The target is the archaeal UPF0251 protein KIH08_07265, or possibly one domain of it. Its site combines helices, strands and loops into a hydrophobic surface bordered by charged side chains.

Target sequence: MPRPRKLREIRFKPEISGFKPEDTPYTPEKLVLTLDELEAIRLRDLEKLTQEEAAQKMNISQPTFYRLIERARQKVAEALIEGKELHFQGGDYTMAQLEMKKFTCFQCGYNWETPYGTPRPNNCPKCGSTNVHRAPEDRGYARRGRGRGGRGKGAGPGAGGGRGPPQW

The starting design, a 66-residue minibinder: QPKPKFNPENEDILEILMKAALEEFAERREYERGRELLRYFRERYGGLSPEVDAVLDRFERYYARQ

Co-folded model of the target and the binder:
């Protein structure tokens, strides 16, 4: 059987096929961002997992994860700055348990979940209110200070802490 | 004329992409480029959702210190 040997575990799959500049008078150059690359960014940069934690979650070695995240970030930066299309396809992956987003209705207090990478709900499914928000404990990775001591954190936003900015 | 905001269904992907690019410039210590990119993101995606705005606010504070 010619099945590839080891597949990277991912926990979300985007519902859209890509991201492209709008209103360009020409056909932009394309960059392919594979689904395992996209997952690596999610784990490292959104969830703020260490390289070790993220690699374990994807079922790959740390050196493999390091190359994956470096390449993924470079592709994203290139596409956004140079006006290239990103196509989300391919990669050596298998689906693990989906990552879920949690929402709370601030009108009636109802709570629900949707899979990560799916559309943001506009209305509460129970009462219809538009006063719907991500649950506070669901803003990125749950831990504040990211591990022991906090004082080892770099100056970057990704190293700062688990809490988002003040709410408005 | 600008076709401004991504489709709301792209919000999770937009967060991932914004963070990846802004982290990359921070890693390279290219802070002025990061600030320029933040202005671009704010102009095009500001007000899309509280979550997107929170990401922008956090990076704007970070880059202002650099």
């Amino acid at each position: 059987m010619p099945r590839p040997r080891k597949l990277r575990e991912i926990r979300f799959k985007p519902e859209i096929s890509g991201f492209k500049p709008e209103d360009t008078p020409y056909t932009p150059e394309k960059l392919v961002l594979t689904l395992d690359e996209l997952e690596a960014i999610r784990l490292r940069d959104l969830e703020k997992l260490t390289q070790e934690e993220a690699a374990q979650k994807m079922n790959i070695s740390q050196p493999t994860f390091y190359r994956l995240i470096e390449r993924a970030r470079q592709k994203v930066a290139e596409a956004l700055i140079e006006g290239k299309e990103l196509h989300f396809q391919g990669g050596d992956y298998t689906m693990a348990q989906l990552e879920m987003k949690k929402f709370t209705c601030f009108q009636c207090g109802y709570n629900w979940e949707t899979p990560y990478g799916t559309p943001r709900p506009n209305n509460c499914p129970k009462c219809g209110s538009t006063n719907v928000h991500r649950a506070p404990e669901d803003r990125g990775y749950a831990r504040r200070g990211r591990g022991r001591g906090g004082r080892g954190k770099g100056a970057g936003p990704g190293a700062g802490g688990g809490r988002g900015p003040p709410q408005w | 004329q600008p076709k401004p905001k991504f489709n709301p269904e792209n919000e999770d992907i937009l967060e991932i992409l914004m963070k990846a690019a802004l982290e990359e410039f921070a890693e390279r210590r290219e802070y002025e480029r990061g600030r320029e990119l933040l202005r671009y993101f704010r102009e095009r995606y500001g007000g899309l959702s509280p979550e997107v705005d929170a990401v922008l606010d956090r990076f704007e504070r970070y880059y202002a210190r650099q």

All structures and outcomes here come from computer predictions of the interface, not from measurements. Each mutant is built on the best design so far, called the baseline, and compared with it.

## Mutant 1: P8I

Is P8I predicted to be an improvement or a regression? A large improvement. Pro8, in the binder's opening loop, has no steady target contact, whereas Ile8 rests against target Phe19. The pose shifts, and binder Pro4, Lys5 and Phe6 gain contacts with target Gly83, Glu22 and Lys20, respectively. A hydrophobic branch and a freer backbone probably help the loop settle. P8I joins the baseline.

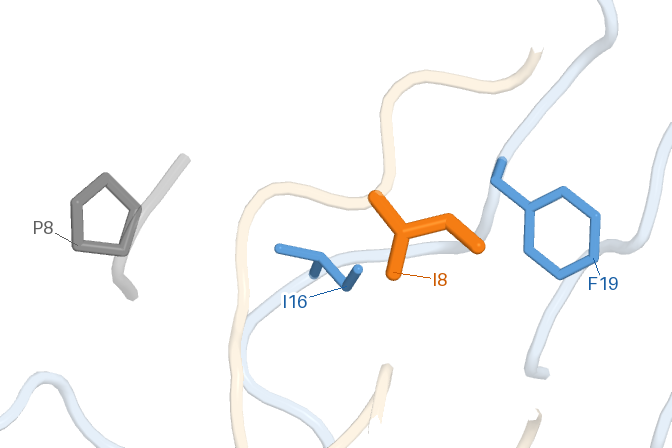
P8I beside target Ile16 and Phe19, with the old binder laid onto the new pose, the old side chain gray, the new one orange and target residues blue. The close-ups each come from a single predicted structure, whose polar contacts are dashed; the text follows the consensus of the predictions, so the two can differ.

## Mutant 2: V55I

Does V55I improve modelled binding, or is it a liability? Neither; it is about neutral. Neither side chain at this third-helix position touches the target steadily. Elsewhere, hydrogen bonds to target Tyr116 and Asp45 appear, while binder Glu15 and Tyr62 lose packing contacts. The baseline stays.

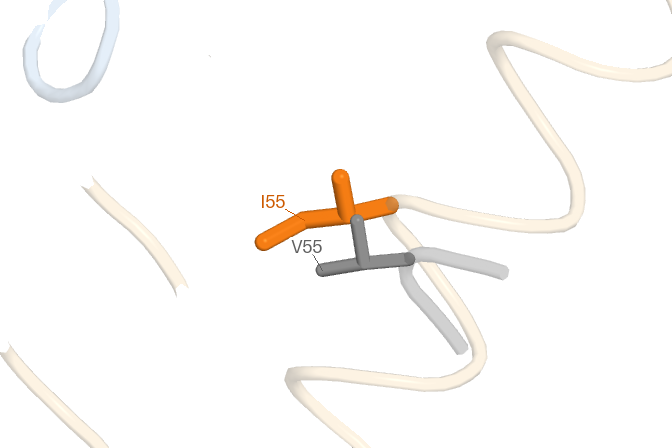
V55I, with no target residue close enough to draw.

## Mutant 3: E23D

True or false: E23D changes predicted binding very little. False; it deteriorates sharply. Glu23, in the binder's first helix, lies against the like-charged target Asp45 but forms a salt bridge with target Lys48. The shorter aspartate loses both packing and bridge, probably leaving the repulsion uncompensated.

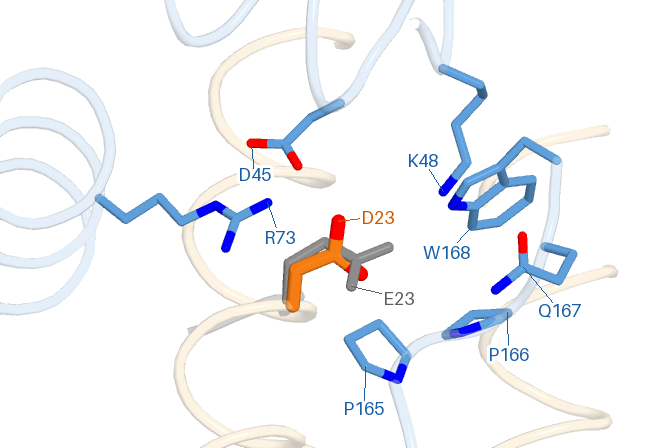
E23D near target Asp45, Lys48 and Arg73.

## Mutant 4: E15F and E51D

Is the E15F/E51D mutant expected to bind worse? Yes, far worse. In the baseline, first-helix Glu15 touches target Leu46, and third-helix Glu51 pairs with target Arg120. A shorter acid might not reach that arginine, but the mutant cannot be placed reliably, and either swap could be responsible.

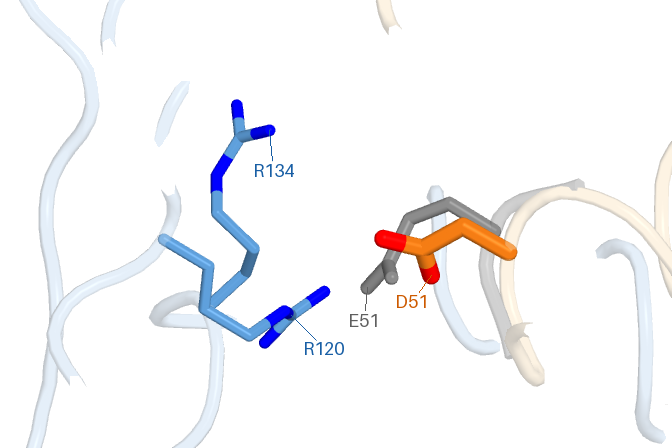
E51D laid onto the baseline pose, near target Arg120 and Arg134.

## Mutant 5: N10G and E51P

If we introduce N10G and E51P, does computed binding go down? Yes, steeply, and the pose becomes uncertain. The binder's loop residue Asn10 normally touches target Ile16 and hydrogen-bonds to the backbone of Gly117. Glycine removes that side chain, while proline cannot pair with target Arg120 and may distort the binder's helix. Both swaps could contribute.

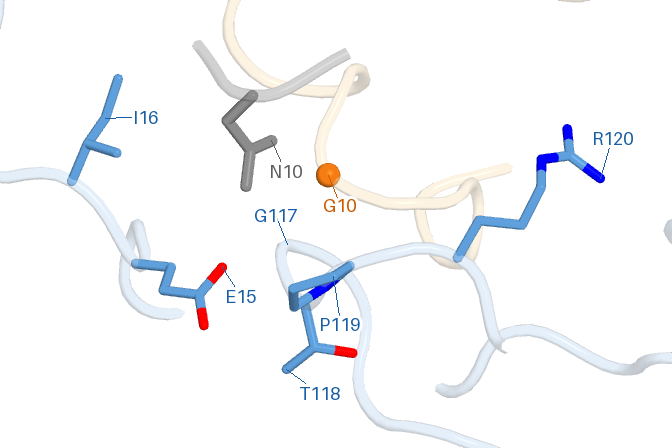
N10G laid onto the baseline pose, near target Ile16 and Gly117.

## Mutant 6: K5R and E15N

Is K5R with E15N a predicted improvement or a regression? A large regression. Binder Arg5 keeps the loop's backbone hydrogen bond to target Glu22 and adds a salt bridge to target Asp23, while binder Asn15 still touches Leu46. However, binder Asn10 loses target Ile16, and binder Glu23 loses target Lys48. These losses may outweigh the new bridge.

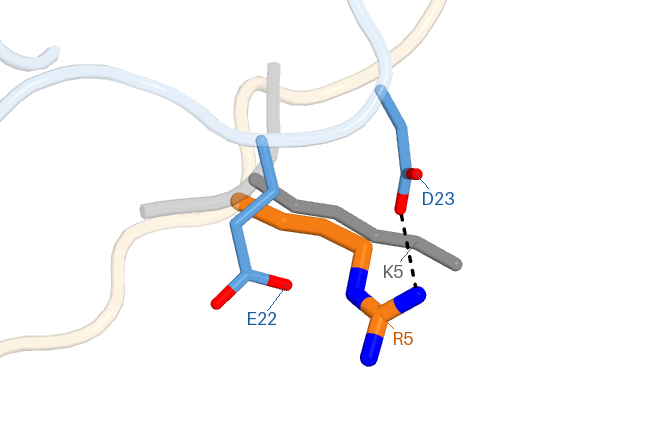
K5R beside target Glu22 and Asp23.

## Mutant 7: E15W and E23Q

Do E15W and E23Q help modelled binding, or are they a liability? They are a serious liability. Tryptophan adds bulk where Glu15 meets target Leu46, and glutamine removes the charge that pairs with target Lys48. With no dependable pose, the cause stays unresolved.

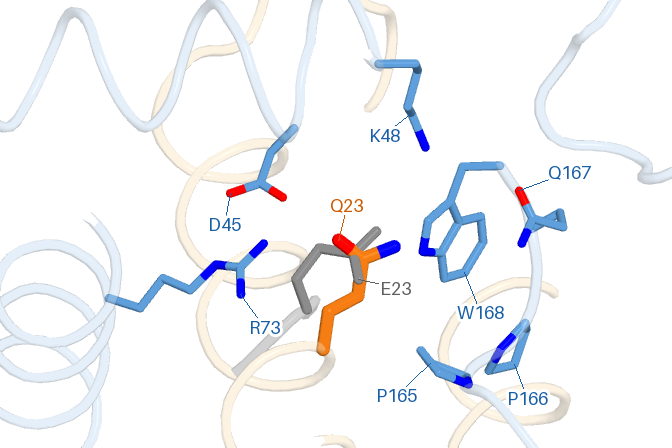
E23Q near target Asp45, Lys48 and Arg73.

## Mutant 8: F25E and F41Y

True or false: F25E with F41Y leaves predicted binding much the same. False; it falls a long way, and no clear pose emerges. The binder's first-helix Phe25 lies against target Ala77 and Ile81, and its second-helix Phe41 grazes Leu80. Both swaps add polarity beside a nonpolar patch, plausibly a poor match.

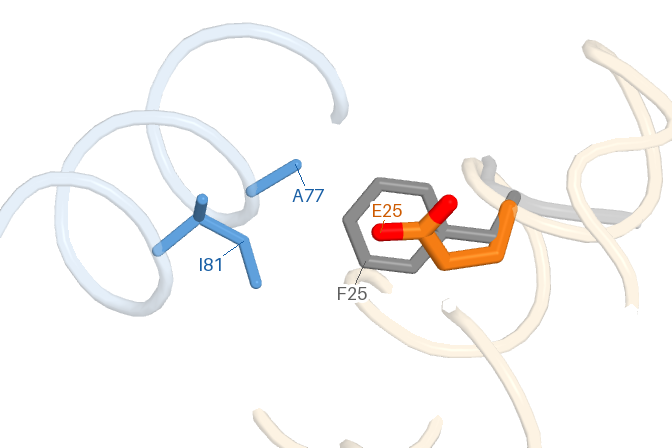
F25E laid onto the baseline pose, beside target Ala77 and Ile81.

## Mutant 9: E15D

Is the E15D mutant expected to bind worse? Yes, much worse, with no reliable placement. The swap keeps the charge and shortens the side chain by one carbon, so length or aspartate's weaker helix preference may matter. Contact with target Leu46 is not explanation enough, since mutant 2 loses it harmlessly.

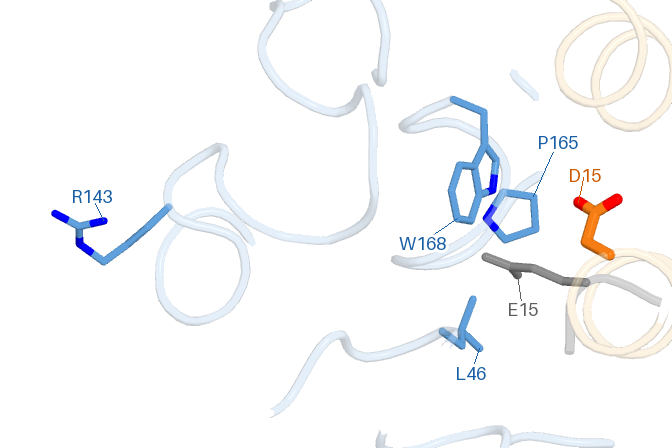
E15D near target Leu46, Arg143 and Trp168.

## Mutant 10: F6Y and N10M

If we introduce F6Y and N10M, does computed binding drop? Yes, heavily. Binder Phe6 nestles among target Phe19, Lys20, Pro21, Leu80 and Gly83, where an added hydroxyl may fit poorly. Methionine lacks the amide with which Asn10 can bond to target Gly117. The mutant's pose is too uncertain to confirm either idea.

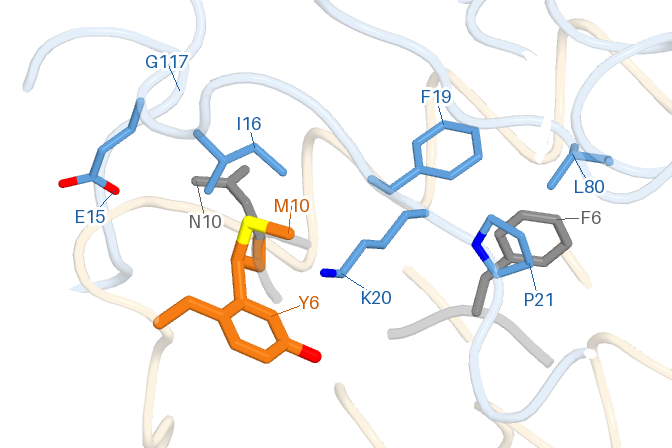
F6Y and N10M laid onto the baseline pose, near target Ile16, Phe19, Pro21, Leu80 and Gly117.

## Mutant 11: K5H and F6H

Are K5H and F6H together a predicted step forward or back? A long step back, without a trustworthy pose. Binder Lys5 bonds to target Glu22 through its backbone, which histidine could also do. At position 6, histidine offers target Phe19 and Leu80 a smaller, more polar ring, though neither swap is tested alone.

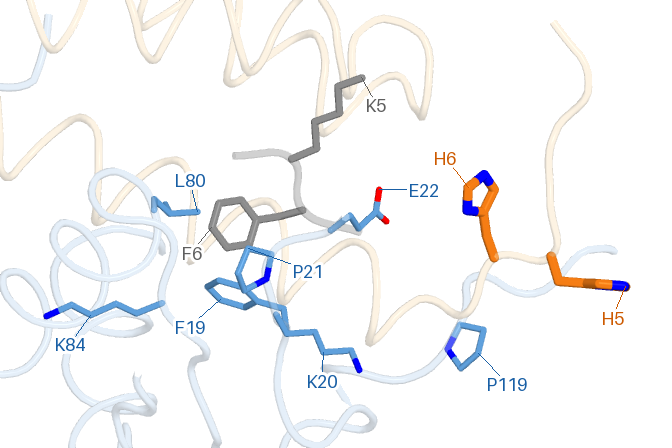
K5H and F6H laid onto the baseline pose, near target Phe19, Pro21, Glu22 and Leu80.

## Mutant 12: A20M and R44V

Does A20M with R44V help or hurt modelled binding? It hurts greatly, leaving the placement unresolved. The binder's small first-helix Ala20 fits against target Ile41 and Val76, where methionine may be crowded. In the second helix, valine cannot replace the salt bridge from Arg44 to target Glu22.

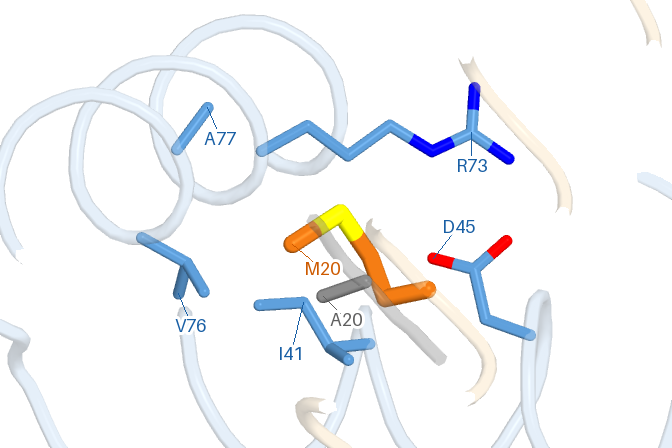
A20M near target Ile41, Arg73 and Val76.

## Mutant 13: I16G and Y62T

True or false: I16G with Y62T hardly alters predicted binding. False; it weakens severely, and no convincing pose remains. First-helix Ile16 fits among target Phe12, Ile41, Arg42 and Tyr116, while third-helix Tyr62 meets target Trp168. Both swaps remove packing surface, and glycine may also loosen the helix.

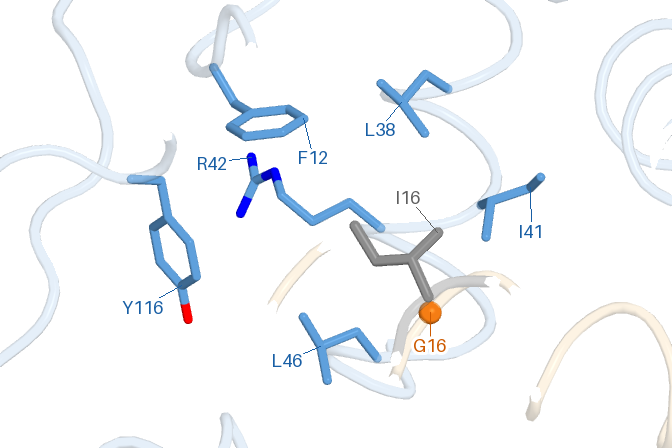
I16G among target Phe12, Ile41, Arg42 and Tyr116.

## Mutant 14: P4F and A21L

Should we expect P4F with A21L to bind worse? Yes, far worse in the prediction. Binder Pro4 touches target Gly83, and first-helix Ala21 brushes target Val76, Ala77 and Leu80. Larger side chains may not fit, although there is no reliable pose to show a clash.

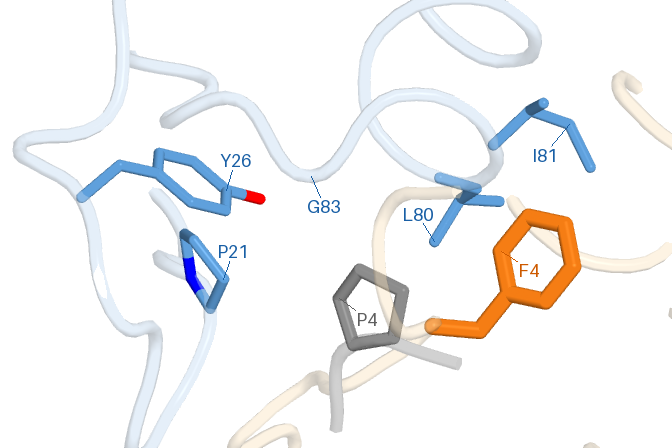
P4F laid onto the baseline pose, near target Pro21, Leu80 and Gly83.

## Mutant 15: F25L and V55I

If we introduce F25L and V55I, does computed binding go down? No, it goes up. Binder Leu25 keeps contact with target Ile81 but not Ala77, and Ile55 grazes target Trp168. Binder Arg33 now reaches Ile81 too, and the hydrogen bonds seen in mutant 2 return. Since V55I alone is neutral, the smaller, still hydrophobic leucine probably makes the difference, at least in this pairing. Both swaps join the baseline.

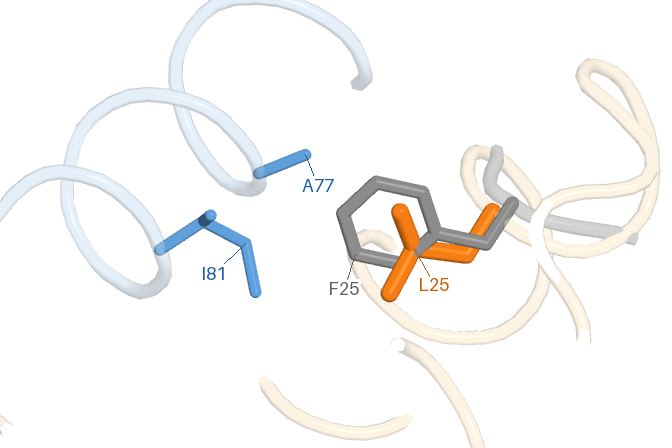
F25L beside target Ala77 and Ile81.

## Mutant 16: K19L and E23N

Is K19L with E23N a predicted improvement or a regression? An improvement. First-helix Leu19 gives up lysine's hydrogen bond to the target Asp45 backbone, still lies against Asp45 and Leu46, and trades Trp168 for Tyr141. Binder Asn23 stays against target Arg73 and replaces charge repulsion with a hydrogen bond to Asp45. Either swap may help, and both join the baseline.

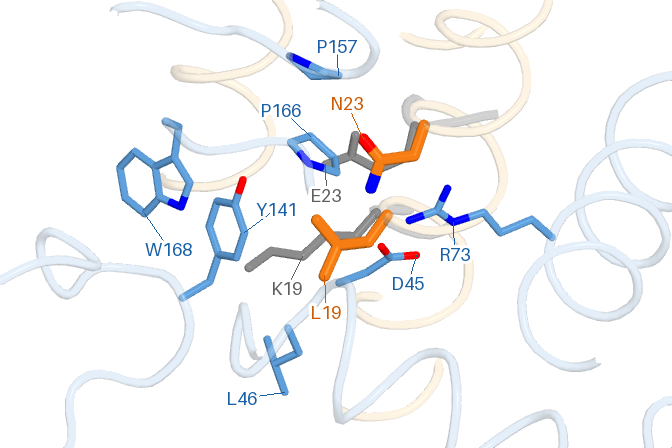
K19L and E23N near target Asp45, Leu46, Arg73 and Tyr141.

## Mutant 17: N23T and E27K

Do N23T and E27K improve modelled binding, or are they a liability? Neither; they perform about on par. Binder Thr23 keeps target Arg73 but loses the bond to Asp45. First-helix position 27, previously without a steady contact, gains a salt bridge to target Glu70 but brings positive charge near Arg73, and binder Glu24 now sits near the like-charged Glu70. Gains and costs may cancel. The baseline stays.

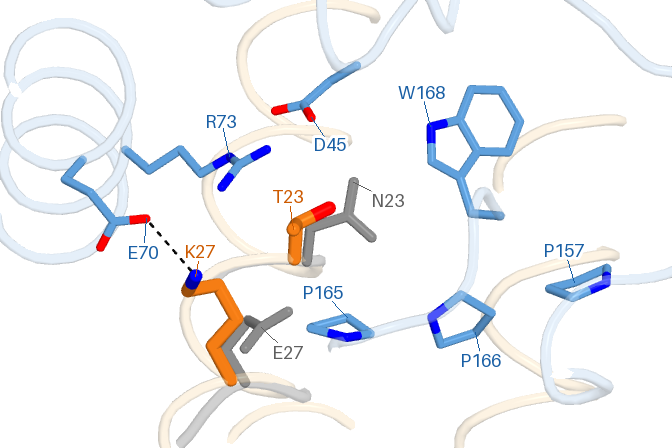
N23T and E27K near target Asp45, Glu70 and Arg73.

## Mutant 18: L25R and E51M

True or false: L25R with E51M makes little difference to predicted binding. False; it deteriorates greatly. Binder Arg25 brings charge to the edge of the nonpolar target Ala77 and Ile81. Met51 touches target Tyr141 instead of Arg120 and Arg134, and binder Glu11 also loses its bridge to Arg120. Binder Ile13 and Ala20 lose some packing as well, which new contacts from Phe6 and Glu15 apparently cannot offset.

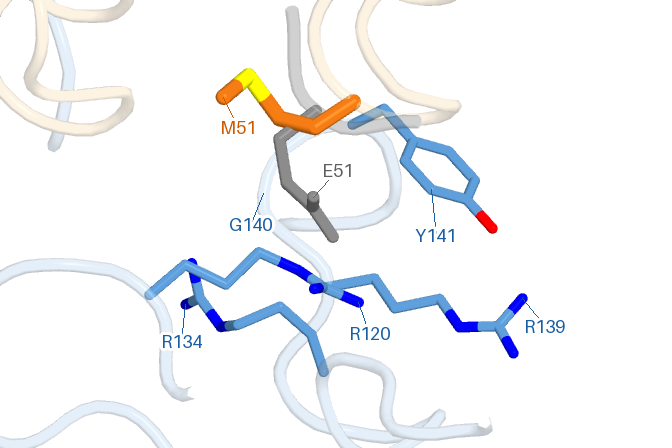
E51M near target Arg120, Arg134 and Tyr141.

## What the predictions favor

The best design overall is mutant 16, carrying P8I, K19L, E23N, F25L and V55I. Its interface is modelled with confidence, and its predicted binding is far better than that of the starting design.

Final sequence: QPKPKFNIENEDILEILMLAALNELAERREYERGRELLRYFRERYGGLSPEVDAILDRFERYYARQ

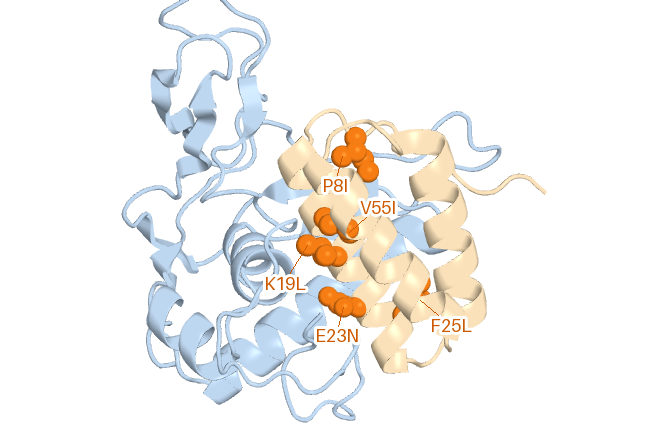
The final complex, with the target pale blue, the binder pale orange and side chains that differ from the start as orange spheres.

The predictions favor a hydrophobic center supplied by the binder's opening loop and first helix. Phe6 and Ile8 cover target Phe19, while Ile13, Ile16, Leu17 and a small Ala20 meet the surface formed by target Phe12, Ile41, Val76 and Phe88. Leucine suits position 25, near target Ile81. Beside target Asp45 and Leu46, the favored combination is leucine at 19 with a neutral, polar side chain at 23.

Around this center, the favored design matches charges: binder Glu11 and Glu51 with target Arg120, binder Asp12 with target Lys101, and binder Arg44 with target Glu22. It also keeps its own Asn10 and Glu15.

The clearest swaps to avoid are to aspartate at binder positions 15 and 23. Paired swaps argue more tentatively against added polarity at 6, glycine at 16, bulk at 4, 20 or 21, charge at 25, and replacing Glu51.